# Side-chain substitutions in a minibinder against YiaC

A tyrosine on a strand of the peptidyl-lysine N-acetyltransferase YiaC lay where two helices of a 94-residue minibinder met their target. These helices, the binder's second and third, formed the starting interface together with its C-terminal loop. All structures and binding changes described here were computed, and none was observed experimentally.

Target sequence: MIRPFKVQDADLIMKLWLETNVSAHSFINADYWRNNYDSVKEMLPDATLYIYEENNVVQGFIGLMNAYIAGMFVSQQFQSKGIGKKLLDHAKAENSNLILHVYKKNEHAVHFYLREGFVINHEQTDEKTGEIELEMTWISRNRNRNEHE

Starting binder sequence: MTQKELRKKIREVIEEAQEVYRRIRDPGQSEEDRRRDKEEWIRLFKELIAYIEALQLKEADEGPDKDEEDREYVKRLIRELFAARREVSPWPQN

A model of the two together, with the target as the first chain:
């Protein structure tokens, strides 16, 4: 079930954020994520956050800044259960376009977004990590039927 | 809004965000002022995203307009702002 973020979720979400980023990004020093922990936590109120929760267990979340996907994170324990797609479908229902950046070497995430209808627009080097980052976008096909919105 | 007008708004928002970013990086600024400027930068970032979405929809409906040079200039500005986002808003990758 998807629900809005509550302030009581903050510590749990930050633990999930740290663990999933470290696990997914073995090509980046784990201290990069640890050093950014406090800054990300401070920012949570400025993003729109949706939580996937089942059986009173938070299993993933997505953070948005309007149509920009700031991050989407699914607990390793609950991966391969379609949680990422459910979170993304929620974002798609509320936005005509979506934009994100993902490291090229995070191949699982890249393949997921391609499968979900995103296209790669541009590559750039992230100066902080030295890694190649992909800009990916999704545009709602139903928008073409509406023509003016 | 026309595509040209949307690109103008995007340039204006990016310019303002860059000014705020320079203040955030000033080592003489108080921690409270820096916090306030970070919140302002995030507000501008969200505004930028809204204009980018509007431009993408307009381009999809009409096709890109004839001003290729301005379109490419604005794309470069957007990419530079996105690259800088991590220093203010370090939401990293999915």
């Amino acid at each position: 079930m998807i629900r809005p973020f509550k302030v009581q979720d903050a510590d749990l979400i930050m633990k999930l954020w740290l663990e999933t980023n470290v696990s997914a990004h073995s090509f980046i020093n784990a201290d990069y994520w640890r050093n950014n922990y406090d800054s990300v936590k401070e920012m949570l109120p400025d993003a729109t956050l949706y939580i996937y929760e089942e059986n009173n267990v938070v299993q993933g979340f997505i953070g948005l800044m309007n149509a920009y996907i700031a991050g989407m994170f699914v607990s390793q324990q609950f991966q391969s259960k379609g949680i990422g797609k459910k979170l993304l479908d929620h974002a798609k229902a509320e936005n005509s376009n979506l934009i994100l950046h993902v490291y090229k070497k995070n191949e699982h995430a890249v393949h997921f977004y391609l499968r979900e209808g995103f296209v790669i627009n541009h590559e750039q080097t992230d100066e902080k990590t030295g890694e190649i980052e992909l800009e990916m976008t999704w545009i709602s096909r139903n928008r073409n039927r509406n023509e003016h919105e | 809004m026309t595509q040209k007008e949307l690109r103008k708004k995007i340039r204006e928002v990016i310019e303002e965000a860059q000014e705020v970013y320079r203040r955030i990086r000033d080592p003489g600024q108080s921690e409270e002022d820096r916090r306030r400027d970070k919140e302002e930068w995030i507000r501008l970032f969200k505004e930028l995203i809204a204009y980018i979405e509007a431009l993408q929809l307009k381009e999809a409906d009409e096709g890109p307009d004839k001003d290729e040079e301005d379109r490419e200039y604005v794309k470069r500005l957007i990419r530079e702002l996105f690259a800088a986002r991590r220093e203010v808003s370090p939401w990293p990758q999915n």

Each candidate carried one binder mutation and was compared with the parent sequence, meaning the best design up to that point.

## S89M

S89, in the binder's C-terminal loop, rested against the target's M43. Benchmarked against the parent sequence, the S89M candidate ranked higher for predicted binding. Methionine kept that contact and also reached the target's M65, suggesting that a longer, nonpolar side chain covered this methionine pair more fully. The binder's F82 and W91 also gained contacts with target E135 and V40, respectively. S89M was carried forward.

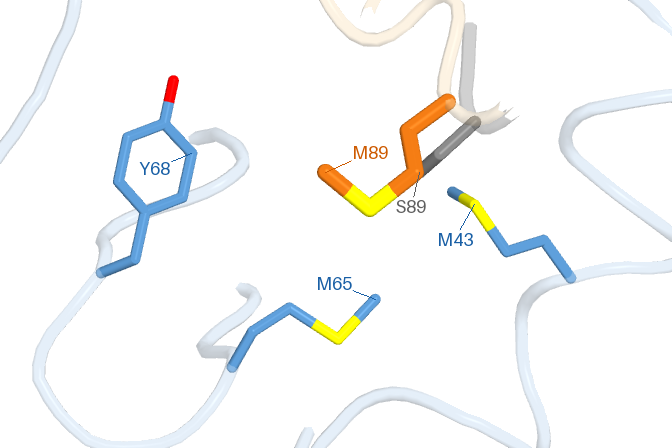
S89M beside target M43, M65 and Y68, with the old side chain in gray, the new one in orange and target residues in blue. Dashes in these pictures mark polar contacts in a single prediction; the text counts only contacts that most of the models share.

## R85L

On helix 3, R85 formed a hydrogen bond with the target's Y68, lay against H101 and made a salt bridge with E133. Predicted affinity following R85L turned out lower. Leucine only touched Y68, and the binder's F82 lost contact with target I99 and E135. Removing arginine's charge and hydrogen-bond donors probably accounted for the decline, and R85 was retained.

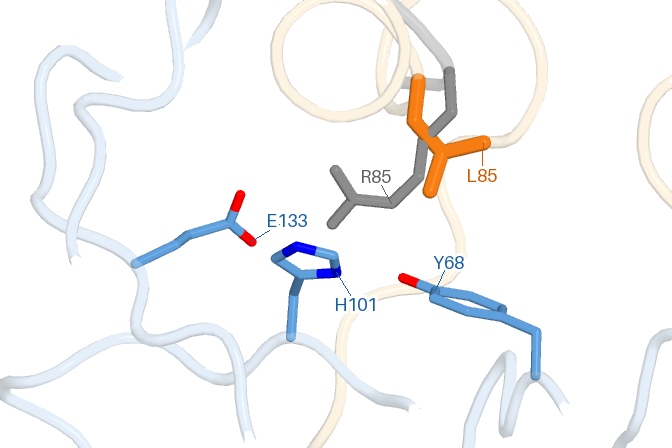
R85L with target Y68, H101 and E133.

## F82V

F82, also on helix 3, lay across the target's Y68, I99, H101 and E135. As for the F82V candidate, it was modelled to bind far worse. Valine merely grazed H101. Its short, branched side chain apparently gave up the ring's broad contact without supplying any interaction in return, and the mutation was discarded.

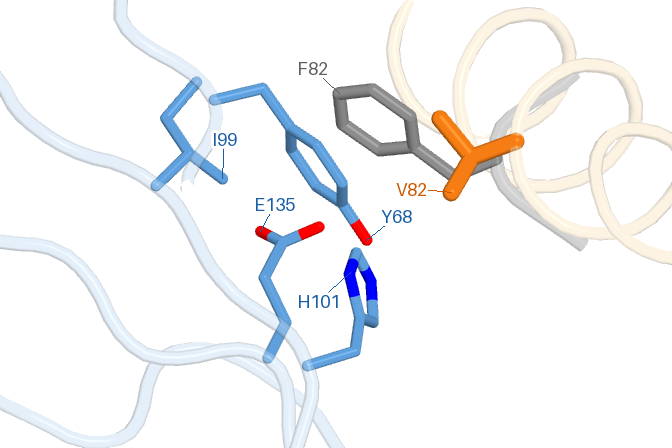
F82V with target Y68, I99, H101 and E135.

## R79Q

One turn earlier in helix 3, R79 leaned on the target's H122. Set against the parent sequence, R79Q ranked about equally for predicted binding. Glutamine preserved the contact, which therefore seemed not to require a positive charge. The parent sequence kept R79.

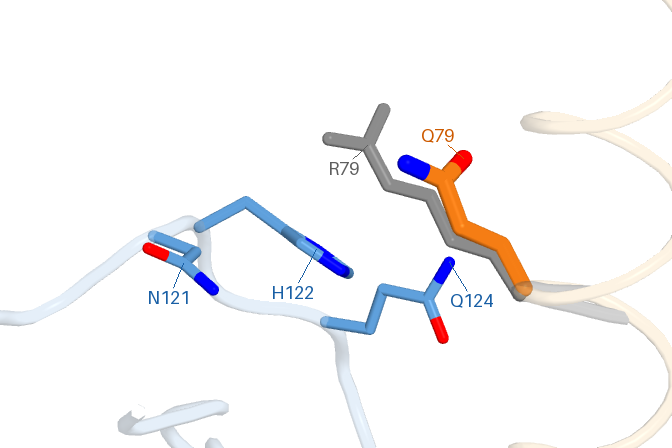
R79Q with target N121, H122 and Q124.

## E53S

On helix 2, E53 hydrogen-bonded to the backbone of the target's S96 and touched N97. Computed affinity following E53S came out higher. Serine hydrogen-bonded to N97 through both its backbone and its side chain. The binder's K46 and L57 gained packing against target D46 and N97, and its D61 formed a salt bridge with target R143. The smaller residue may have let the helix settle closer. E53S joined S89M in the parent sequence.

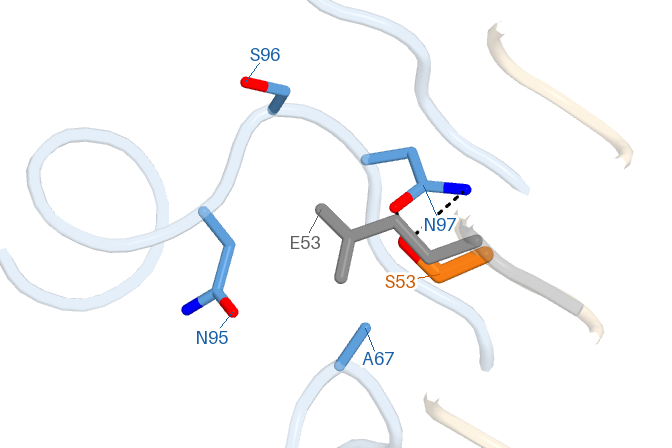
E53S with target A67, N95, S96 and N97.

## W91F

The binder's loop residue W91 nestled among the target's L44, A47, L49 and A70. With W91F, the candidate was expected to bind about as well as before. Phenylalanine contacted target V40, M43 and A70, so the smaller ring plausibly found comparable hydrophobic packing with partly different neighbours. W91 stayed.

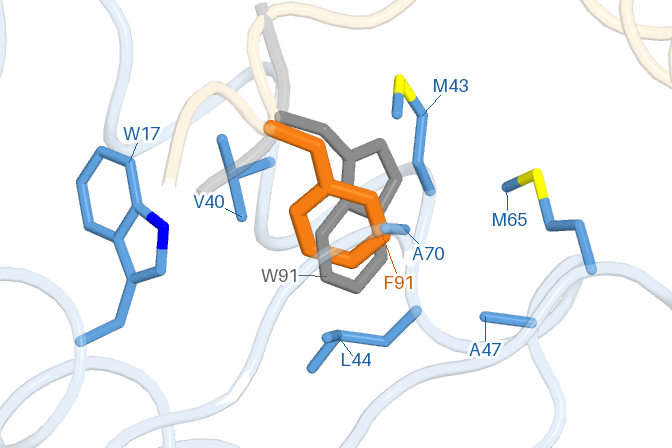
W91F with target residues including V40, M43, L44, A47 and A70.

## S53H

The newly installed S53 on helix 2 was hydrogen-bonded to the target's N97. Compared with the parent sequence, S53H ranked far lower for predicted binding. Histidine made hydrogen bonds to target S96 and N97, but the binder's L57 lost its packing against both, as did its K46 against target D46. Since glutamate had also fared worse than serine, bulk here probably hindered the seating of the helix. Serine was kept.

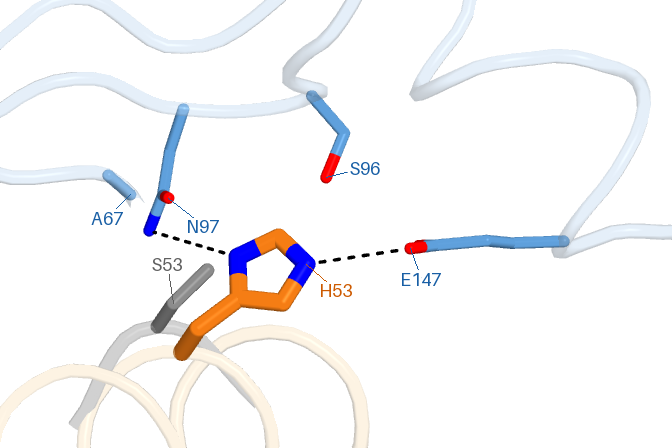
S53H with target A67, S96, N97 and E147.

## F82D

In the parent sequence, the F82 ring on helix 3 now covered the target's Y68, H101 and E135. Predicted affinity following F82D was essentially unchanged. Aspartate hydrogen-bonded to target Q124 but sat near the like charge of E133. Nearby, the binder's R85 lost its hydrogen bond to target Y68 and R86 its salt bridge with target D126, while Q93 gained a bond to the target's M72 backbone.

New polar bonds may have offered compensation that valine could not, although the contacts did not fully explain this tolerance. F82D was not adopted.

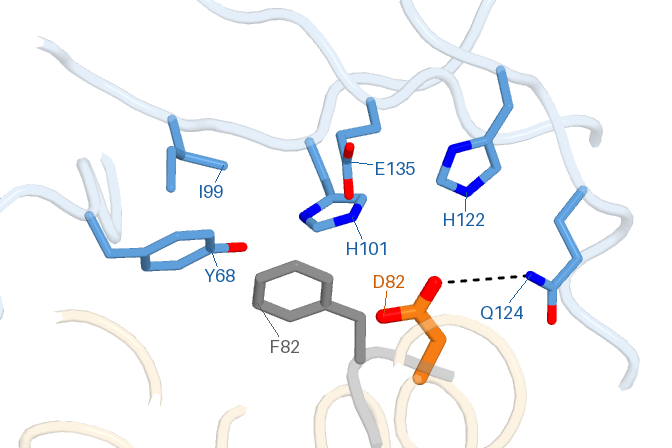
F82D with target Y68, I99, H101, H122, Q124 and E135.

## E39K

E39, on helix 2, had no persistent contact with the target. The charge-reversed E39K candidate was modelled to bind about the same. Lysine formed a salt bridge with the target's D46 and a hydrogen bond to the E42 backbone. The cost of desolvating and ordering a flexible side chain may have cancelled these gains, and E39 remained.

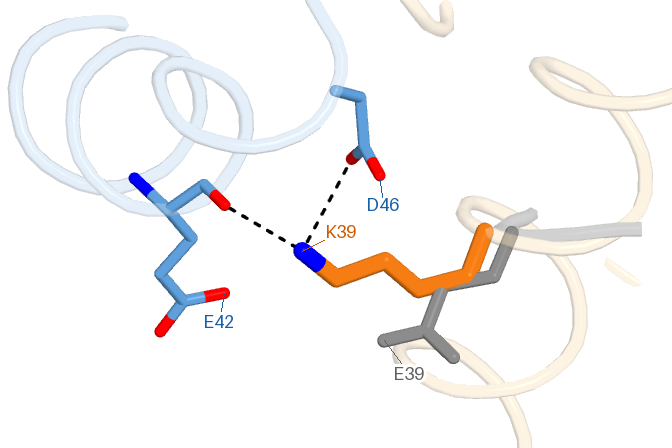
E39K with target E42 and D46.

## Q93F

Near the end of the binder's loop, Q93 only brushed the target's N21, H25, A70, H101, V102 and E133. Benchmarked against the parent sequence, Q93F ranked about level in predicted binding. The ring lay against target residues I69 to G71 and L100 to V102, and its backbone hydrogen-bonded to H25. Why this added packing brought no benefit was unclear, and the mutation was set aside.

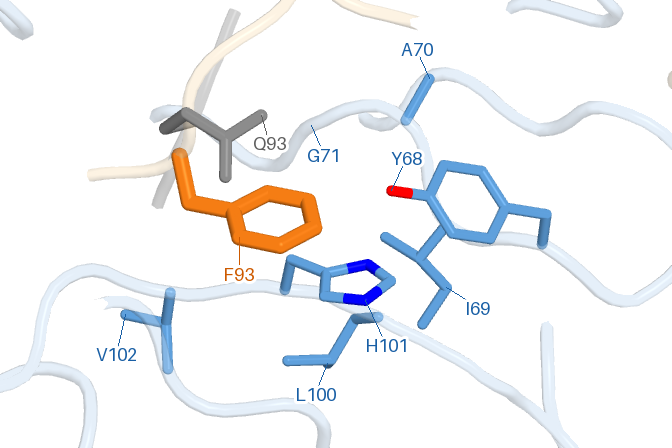
Q93F with target Y68 to G71 and L100 to V102.

## I52V

I52, on helix 2, made glancing contact with the target's I99. Computed affinity following I52V turned out much the same. Valine touched I99 just as lightly, consistent with a peripheral position where one methyl group mattered little. Isoleucine was retained.

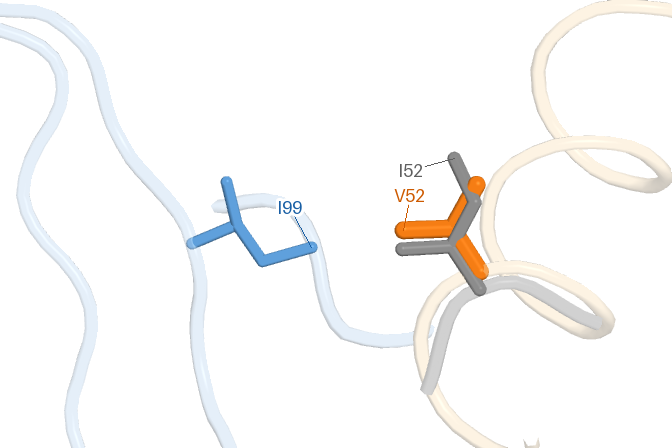
I52V with target I99.

## Q56M

Further along helix 2, Q56 hydrogen-bonded to the target's N97 and rested on I99. As for Q56M, it was predicted to bind about as well as the parent sequence. Methionine contacted target N97, I99, T137 and I139, but the hydrogen bond disappeared, along with one from the binder's S53 backbone. Wider nonpolar contact presumably balanced these losses. Q56 stayed in place.

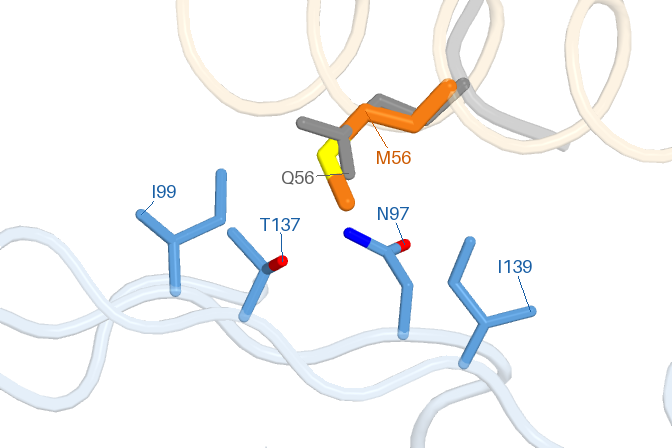
Q56M with target N97, I99, T137 and I139.

## F82Y

F82Y added a hydroxyl to the helix 3 ring that lay on the target's Y68, H101 and E135. Against the parent sequence, the candidate ranked about equally for modelled binding. Tyrosine kept the same partners, suggesting that the ring supplied the contact and the hydroxyl added little. The mutation was not carried forward.

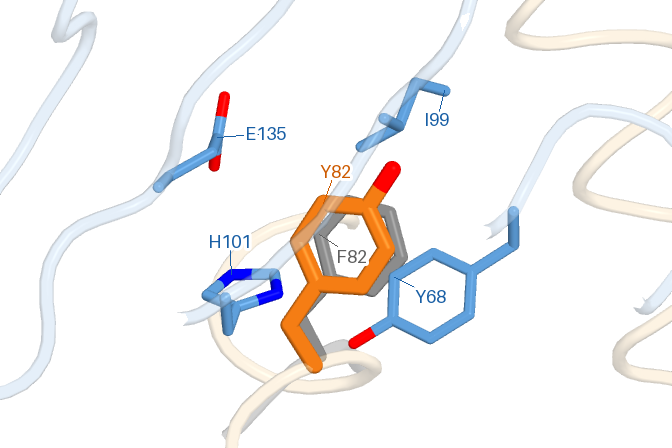
F82Y with target Y68, I99, H101 and E135.

## P90Y

P90, in the binder's loop, sat against the target's N36 and M43. Predicted affinity after P90Y was effectively unaltered. Tyrosine met target Y32, W33 and N36 and hydrogen-bonded to Y103. Losing the M43 contact and proline's backbone restraint may have offset these additions, and proline was kept.

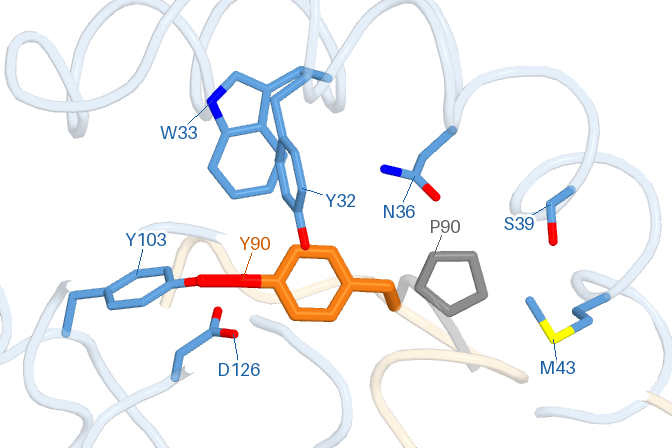
P90Y with target residues including Y32, W33, N36, M43 and Y103.

## P92L

In the same loop, P92 touched the target's W17 and F73. The P92L candidate was expected to bind about the same. Leucine lay against target W33 instead, apparently exchanging one aromatic surface for another of similar value. The parent sequence retained P92.

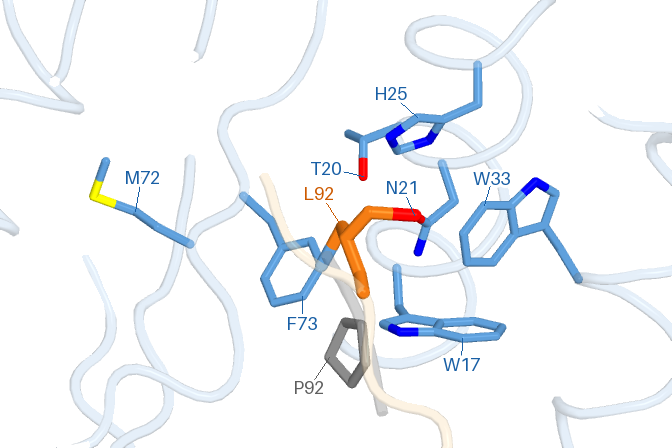
P92L with target residues including W17, W33 and F73.

## A83N

A83, on helix 3, scarcely reached the target's Q124. Relative to the parent sequence, A83N ranked about equally for predicted binding. Asparagine likewise only skimmed Q124, so its amide seemed to find no useful partner. The mutation was not adopted.

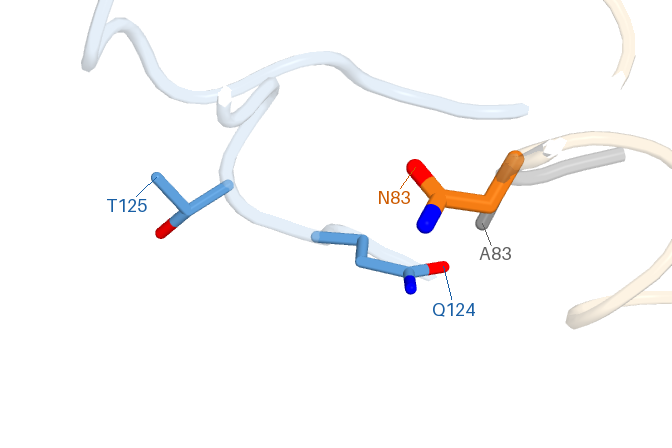
A83N with target Q124 and T125.

## The design carrying S89M and E53S

The best design combined S89M and E53S. It ranked far above the starting binder for predicted binding, and its interface was modelled with confidence.

Final binder sequence: MTQKELRKKIREVIEEAQEVYRRIRDPGQSEEDRRRDKEEWIRLFKELIAYISALQLKEADEGPDKDEEDREYVKRLIRELFAARREVMPWPQN

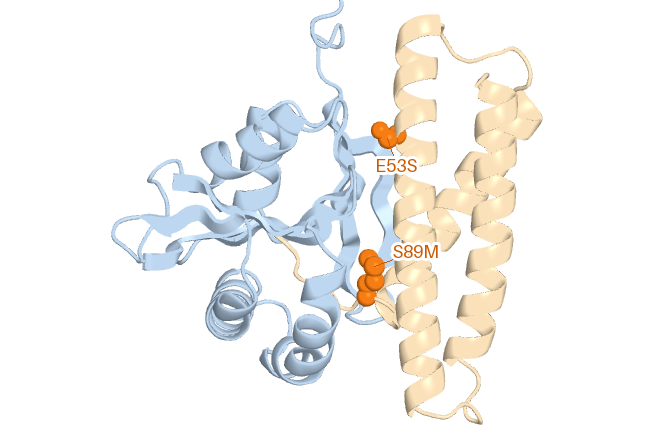
The whole final complex, with the target in pale blue, the binder in pale orange and the mutated side chains S53 and M89 as orange spheres.

## What YiaC favored in a binder

On helix 2, the predictions favored a small hydrogen-bonding residue at position 53, facing the target's N97. The binder's I42, F45 and I49 supplied nonpolar contacts around target M65 and Y68, although they were never varied. In the loop, methionine was preferred to serine at position 89, where it spanned target M43 and M65, and either tryptophan or phenylalanine served at 91.

On helix 3, the predictions favored arginine at 85, linking target Y68 and E133. Position 82 accepted phenylalanine or tyrosine over target Y68 and H101, and also tolerated aspartate with rearranged contacts. Additional contacts from binder positions 39, 56, 90 and 93 brought no clear computed gain. The substitutions to avoid, by these predictions, were leucine at 85 and, above all, valine at 82 and a bulky histidine at 53.